# Reading a nanobody interface on a DUF6916 protein

The surface this nanobody covers is made of β-strands and their adjoining loops, with exposed hydrophobic side chains lying beside charged and polar ones. It belongs to a DUF6916 domain-containing protein from Sphingomonadaceae.

Target sequence: MTFDAASPGTSAPLTLADFADRIGEAFVIETEVGAQQLALAKVQELPQAAREEGGFRLEFLGPSEPRLPQAIYAFPVGDAMHDIFIVPIGFDPAGGIRYEAVFF

Starting nanobody: EVQLVESGGGLVQPGGSLRLSCAASGFPIDEYAMHWVRQAPGKGLEWIGRIYDEEFINYAPSLKSLVTISRDNSKNTLYLQMNSLRAEDTATYYCVRIDDDDDEVLVEHWGQGTTVTVSS

Co-folded model of the target and the binder:
Amino acid sequence: MTFDAASPGTSAPLTLADFADRIGEAFVIETEVGAQQLALAKVQELPQAAREEGGFRLEFLGPSEPRLPQAIYAFPVGDAMHDIFIVPIGFDPAGGIRYEAVFF
Amino acid sequence: EVQLVESGGGLVQPGGSLRLSCAASGFPIDEYAMHWVRQAPGKGLEWIGRIYDEEFINYAPSLKSLVTISRDNSKNTLYLQMNSLRAEDTATYYCVRIDDDDDEVLVEHWGQGTTVTVSS
């Protein structure tokens, strides 16, 4: 199985199109330290990935604290909750923590 | 000019350990996010982990206790240490550079892969 941010409990597989027009949107996810807002900062195509639905990369920007551990979080995408695996990848120069989800 | 060459695969016994190498050329390995990905026979791709800087090394949850990613910048080489190998770890292992710039379509650089077979 690929590096797939979608996980058990999702309805349909996620695609680039589910996010393409949503840059800037805040996604509220539940975490062990309460609800956190992650703003969708980048939606990028990975055309060489073998994924049937198409490969893509998402980058989210979260607050400078807390730093969320890499984990699967439930994201409200459309009318459904989708489990997405995200990892912290660094600090943003303007403040906040960057998180990545890669769909191979 | 960018080239990634994986090595170190082979036949191992269950419970064994193996270190895979990814020799990079055409770019400094410490300036890009590097990923390990594997593909078991007849299966899709599975992400193993990534490294960009020492503070942010990430692993797939199912593999977190079994693998370690490191690099040697003086040799421009990325490593994947695998322990307690099981039959399900049989796969072709790839290192991949995925740029995290602002482009809408990202460039991916893949190695040719190195094959690990875990069999008694």

All structures and binding changes described here are a computational model's predictions, not experimental observations. Residues are numbered sequentially along each chain rather than by an antibody scheme. Substitutions are always in the binder, and each candidate is built on and compared with the baseline, the best design so far.

## CDR3 and the strands beneath it

The first candidate carries D101Y, in an acidic run of CDR3. The original aspartate uses its backbone to hydrogen-bond with target K42 and Q44. With tyrosine in its place, the binder is predicted to underperform the baseline in binding the target. No reliable pose emerges, so it is only a guess that the large ring disturbs the loop's fit. D101 stays.

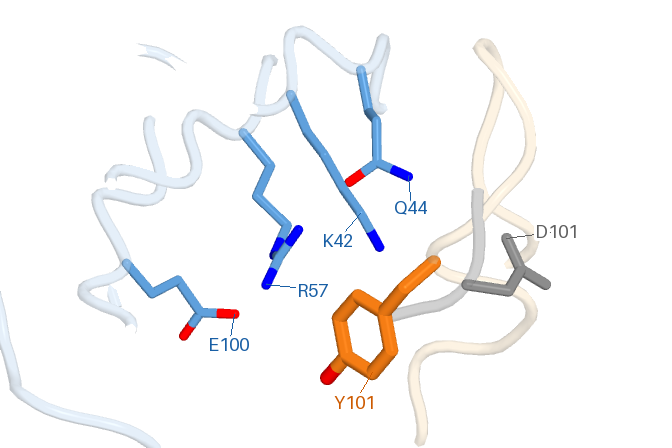
D101Y near target K42, Q44, R57 and E100, with the old side chain in gray, the new one in orange and target residues in blue. Each close-up shows one of several predicted models, with close polar atoms joined by dashes; some don't hold up in repeat predictions, and the text doesn't count them.

I98M changes a residue at the base of CDR3 that rests against target F104. In modelled binding, the substitution leaves the binder about on par with the baseline. Methionine reaches target V102 as well as F104, while binder E108 loses a hydrogen bond to the backbone of target A49. The gain and loss may offset each other, and isoleucine is retained.

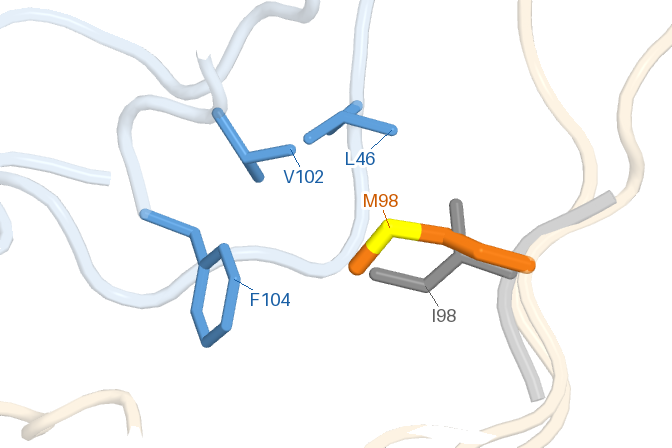
I98M beside target L46, V102 and F104.

D103S+L106A alters CDR3 further along. Binder D103 makes a backbone hydrogen bond to target Q44, while binder L106 lies against target Q44, L46 and R57 and pairs its backbone with that of target E45. Tighter binding is computed for this candidate, which becomes the baseline.

Both backbone bonds survive, and the serine side chain adds a hydrogen bond to target Q44. Alanine packs only against Q44. Elsewhere, binder D101 trades its backbone bond to target K42 for a side-chain bond to Q44, and binder W110 meets target Q48. Smaller residues may let the loop settle more comfortably, though neither substitution can be credited alone.

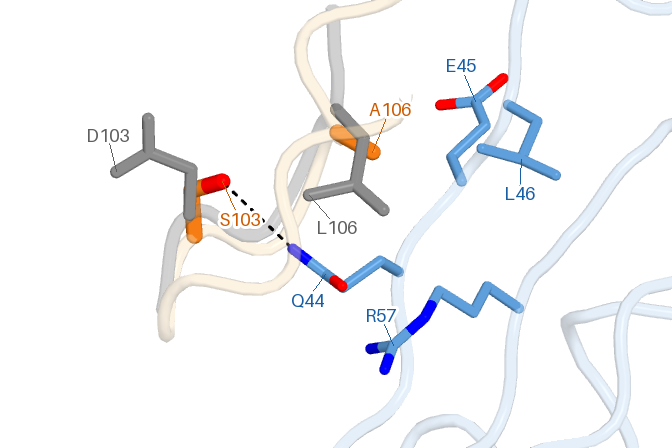
D103S+L106A with target Q44, E45, L46 and R57.

## CDR2 and the patch around target P88

F56M+S103A involves both loops. In CDR2, F56 spreads its ring across target R67, P88, I89, G90 and F91, and in CDR3, S103 bonds to target Q44. The binder carrying this pair is expected to bind less well than the baseline.

Methionine touches only target I89, and alanine keeps just the backbone bond to Q44. Binder N58 loses its bond to target P88, and salt bridges from binder E55 to target R67 and binder D100 to target R57 disappear. Losing the broad aromatic face and the hydroxyl could both contribute. Neither substitution is kept.

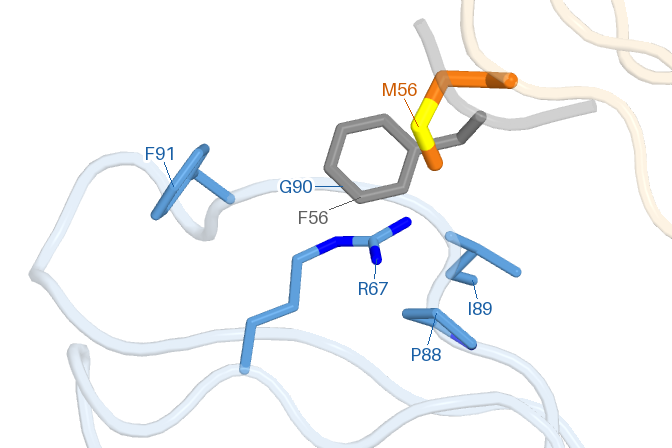
F56M against target R67, P88, I89, G90 and F91.

N58T replaces a CDR2 asparagine that leans on target V87 and donates a hydrogen bond to the backbone of target P88. In predicted binding, it makes the binder far inferior to the baseline. Threonine still meets V87 but lacks the P88 bond, and binder S103 loses its side-chain bond to target Q44. The missing bonds need not be the cause, since a side chain that branches so near the backbone may simply fit badly here. The baseline stands.

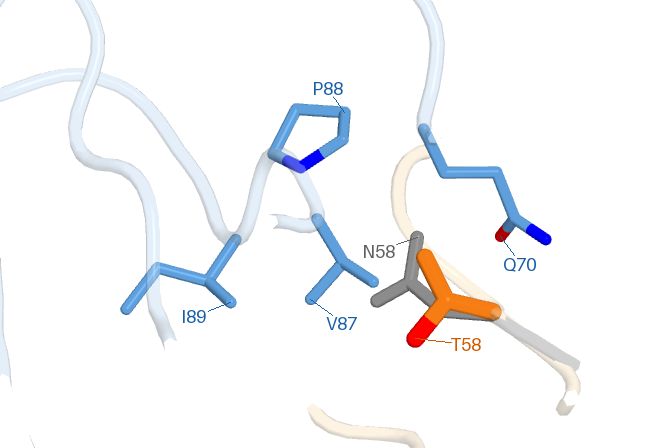
N58T near target Q70, V87, P88 and I89.

F56K+E108G exchanges the CDR2 ring covering target R67 and P88 through F91, along with a CDR3 glutamate that contacts target L46 and hydrogen-bonds with target Q48. Much weaker binding is computed, with no dependable pose, and the pair is dropped. Lysine would bring a positive charge near target R67, while glycine would remove packing and loosen CDR3. Either or both could be responsible.

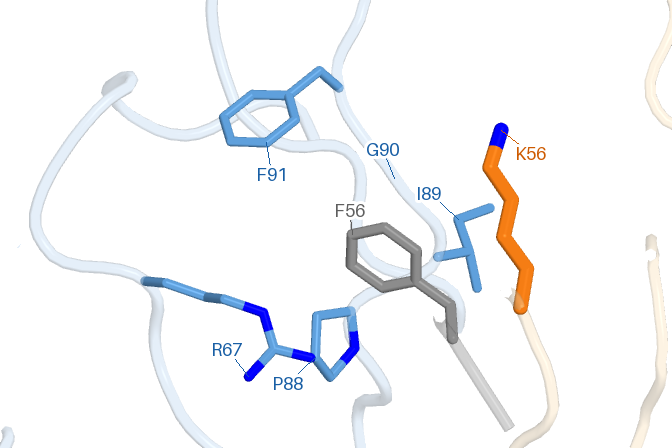
F56K with target R67 and the stretch from P88 to F91.

## The acidic stretch of CDR3 and its neighbors

D100W acts on a residue surrounded by charges. In the baseline, binder D100 forms salt bridges with target R57 and R98, sits near the similarly charged target E59, and bonds through its backbone to target K42. The tryptophan variant is predicted to fall far short of the baseline and is set aside. Its placement is too uncertain to read contacts from, but a bulky ring plausibly suits this polar site poorly.

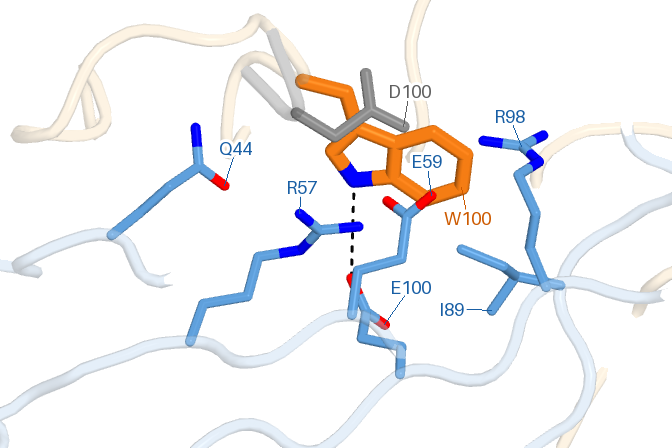
D100W among target Q44, R57, E59, I89, R98 and E100.

D100N+A106P gives that same aspartate a neutral counterpart and replaces the alanine whose backbone pairs with target E45. In the model, this makes binding far poorer than the baseline's.

Asparagine hydrogen-bonds to target K42 but forms no salt bridges. Proline contacts target Q44 and L46, yet the backbone bond to E45 is gone, consistent with proline having no amide hydrogen to donate. Binder D101 and S103 also lose their side-chain bonds to Q44. Disrupted pairing along the strand is a reasonable explanation, although the two effects cannot be separated. Both substitutions are discarded.

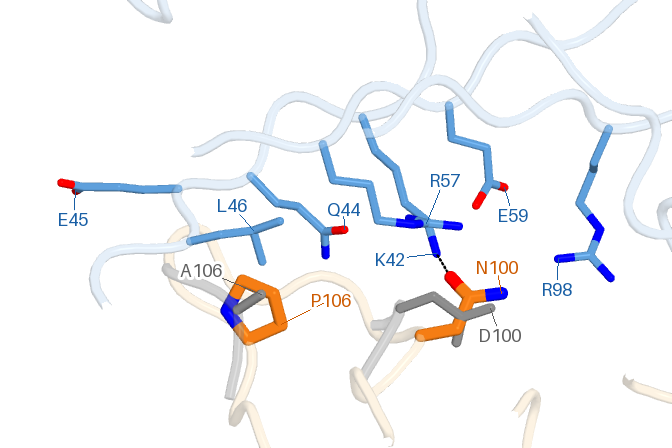
D100N+A106P with target K42, Q44, E45, L46, R57, E59 and R98.

D99T+E104T removes two acidic side chains. Binder D99 only grazes target Q44, and binder E104 pairs its backbone with target E45. The computed result is weaker binding, so the baseline holds. T99 brushes target Q44 and R57, and T104 keeps the backbone bond. These nearly unchanged contacts do not explain the decline.

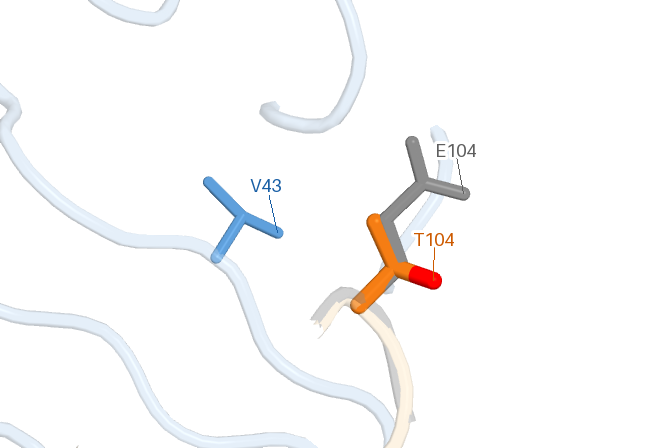
E104T beside target V43.

I98L swaps the isoleucine resting on target F104 for its isomer. This binder is predicted to roughly match the baseline. Leucine makes only glancing contact with target L46, V102 and F104. Meanwhile, binder L45 gains contact with target A49, and binder S103 loses its side-chain bond to target Q44. As with methionine, the position seems to tolerate a nonpolar chain of similar size. I98 remains.

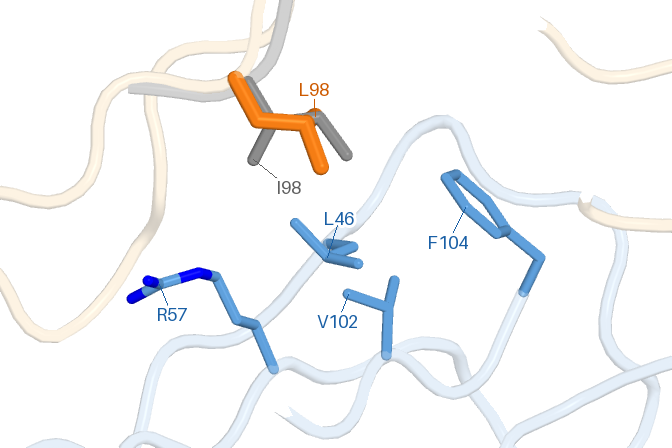
I98L near target L46, R57, V102 and F104.

D99P puts a rigid residue where aspartate lightly touches target Q44. For binding, the model places it about level with the baseline. Proline skims target Q44 and R57, while binder D100 loses its salt bridge to R57 and binder A106 its packing against Q44. The aspartate at position 99 therefore appears dispensable, but proline offers no advantage and is not carried forward.

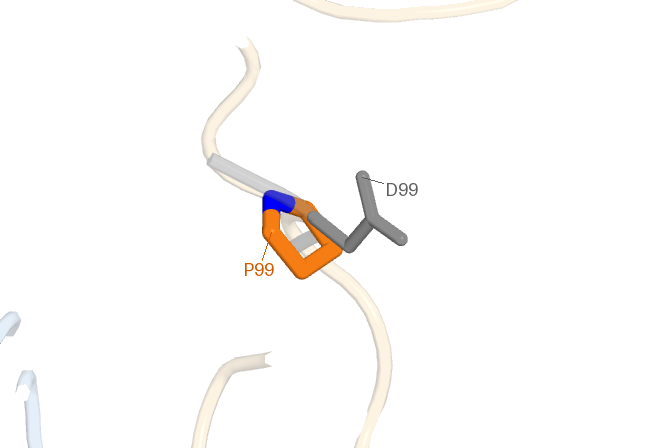
D99P, with no target residue close enough to be drawn.

## Across CDR2 and CDR3

N58L returns to the CDR2 asparagine that contacts target V87 and bonds to the backbone of target P88. Binding is computed to be much weaker, and no trustworthy pose is found. Leucine might seem a natural partner for valine, but, like threonine, it may present a branched shape that this spot cannot accommodate. The baseline is unchanged.

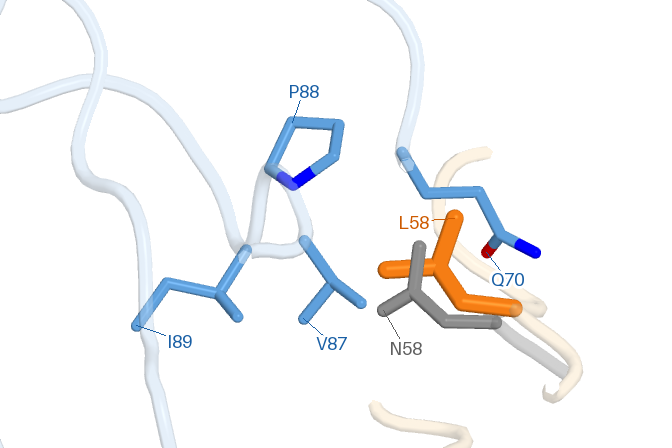
N58L with target Q70, V87, P88 and I89.

D102W+V105N changes the middle of CDR3, where D102 forms a salt bridge with target K42 and V105 rests on target P47. The resulting binder is expected to underperform the baseline. Tryptophan finds no lasting contact, and asparagine merely brushes target E45. Binder E55 gains a backbone bond to target R67, while binder S103 loses its side-chain bond to target Q44. Giving up a charge pair and a nonpolar contact together probably costs more than is recovered, and the pair is dropped.

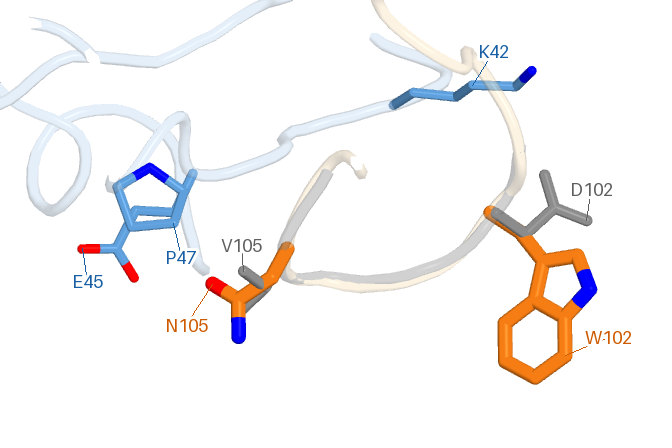
D102W+V105N near target K42, E45 and P47.

E104P replaces a CDR3 glutamate that engages target E45 backbone to backbone. In predicted binding, it leaves the binder roughly equal to the baseline. The backbone bond persists, presumably because this position supplies the carbonyl oxygen, which proline also has. Binder S103 loses its side-chain bond to target Q44 without evident cost. The glutamate side chain seems to matter little, but with nothing gained, E104 stays.

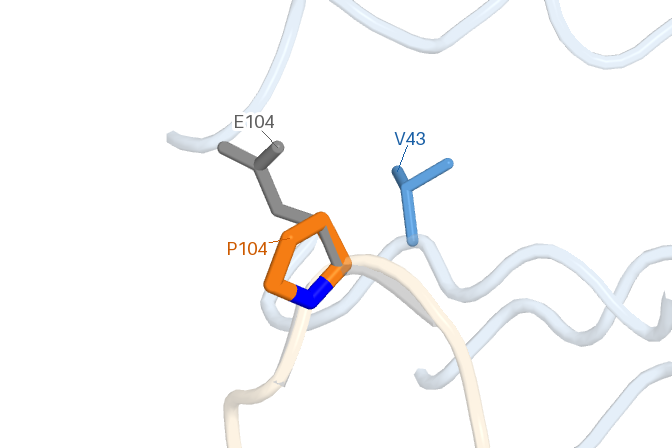
E104P beside target V43.

Y52K changes a CDR2 tyrosine that has no persistent contact with the target. Tighter binding is computed, and Y52K joins the baseline. Lysine makes no steady contact either, and binder D100 loses its salt bridges to target R57 and R98, so the contacts do not account for the gain. An indirect effect on loop shape or overall charge is possible.

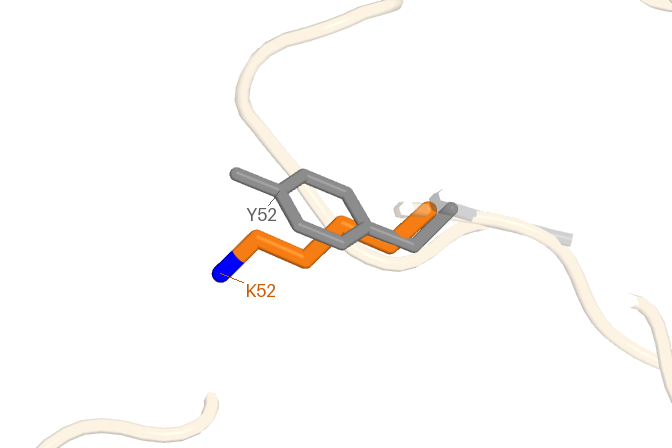
Y52K, with no target residue near enough to be drawn.

N58G removes the CDR2 side chain that lies against target V87 and bonds to the backbone of target P88. The binder carrying it is predicted to outperform the baseline and takes its place.

Glycine only just touches target Q70 and V87, and binder R50 now sits near the similarly charged target R57. Neither is an obvious benefit. Read alongside threonine and leucine, the result suggests that room or backbone freedom matters more here than the hydrogen bond. Poor results with two replacements do not show that the original residue is essential.

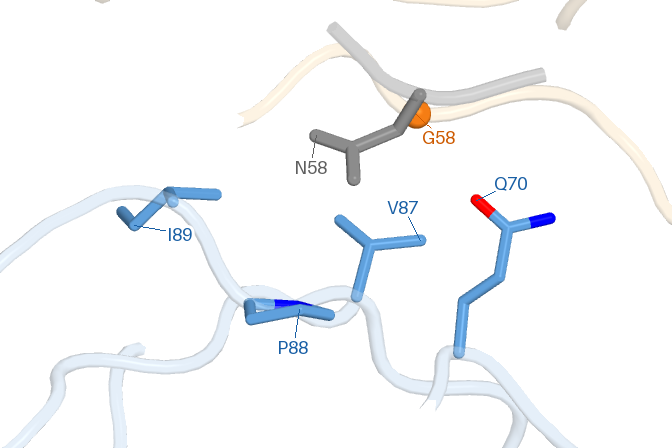
N58G near target Q70, V87, P88 and I89.

I98F introduces an aromatic ring at the base of CDR3, where isoleucine now contacts both target L46 and F104. In modelled binding, this makes the binder inferior to the baseline. Phenylalanine meets the same partners, while binder D101 gains a backbone bond to target K42 and binder S103 loses its side-chain bond to target Q44. Since methionine and leucine are tolerated on earlier baselines, the larger, stiffer ring may be nudging the loop out of place. Isoleucine is kept.

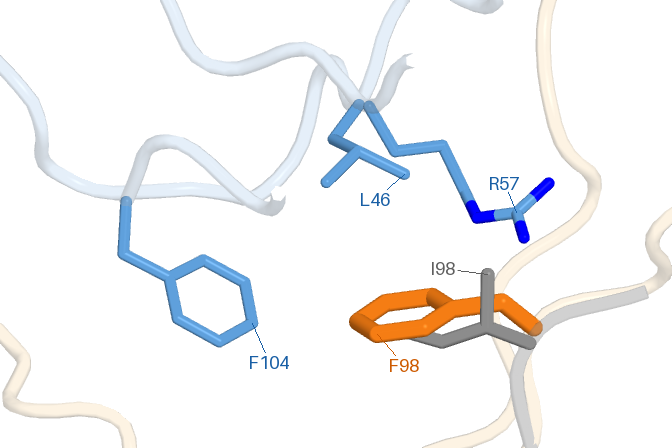
I98F with target L46, R57 and F104.

## The assembled interface

The best design overall carries Y52K+N58G+D103S+L106A. It is predicted to bind far better than the starting nanobody, and its interface is modelled with confidence.

Final sequence: EVQLVESGGGLVQPGGSLRLSCAASGFPIDEYAMHWVRQAPGKGLEWIGRIKDEEFIGYAPSLKSLVTISRDNSKNTLYLQMNSLRAEDTATYYCVRIDDDDSEVAVEHWGQGTTVTVSS

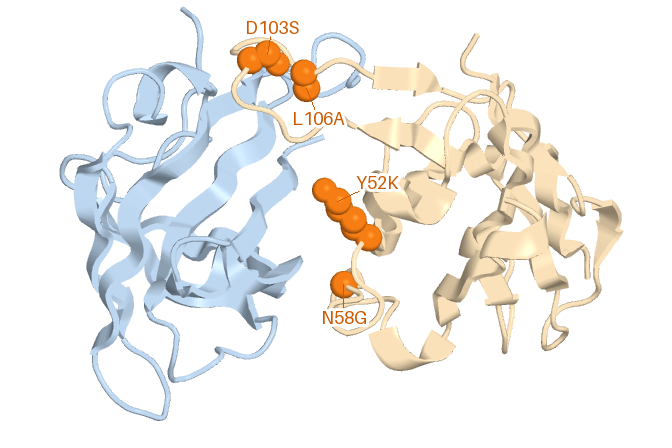
The whole final complex, with the target in pale blue, the binder in pale orange and the side chains that differ from the start as orange spheres.

The predictions favor a CDR3 that follows the target strand from K42 to E45. Binder positions 104 and 106 pair their backbones with target E45, while the short polar side chains of binder D101 and S103 bond to target Q44. Serine at 103 and alanine at 106 are favored as a pair. Binder V105 and E108 extend the contact over target L46, P47 and Q48.

Hydrophobic contacts carry much of the rest. A medium-sized nonpolar residue at binder position 98 joins framework V37, L45 and W47 around target F104. In CDR2, an aromatic ring at 56 appears to suit the patch from target P88 to F91, flanked by salt bridges from binder R50 to target E100 and binder E55 to target R67. Glycine is preferred at binder position 58, as is lysine at 52, though the latter has no clear structural explanation.

In the binder, the predictions argue against threonine or leucine at 58 and aromatic bulk at 98, 100 or 101. Proline is tolerated at 99 and 104 but is suspect at 106, where the backbone bond is lost. That warning, like those against replacing F56, D102, V105 or E108, rests on paired substitutions and is correspondingly less certain.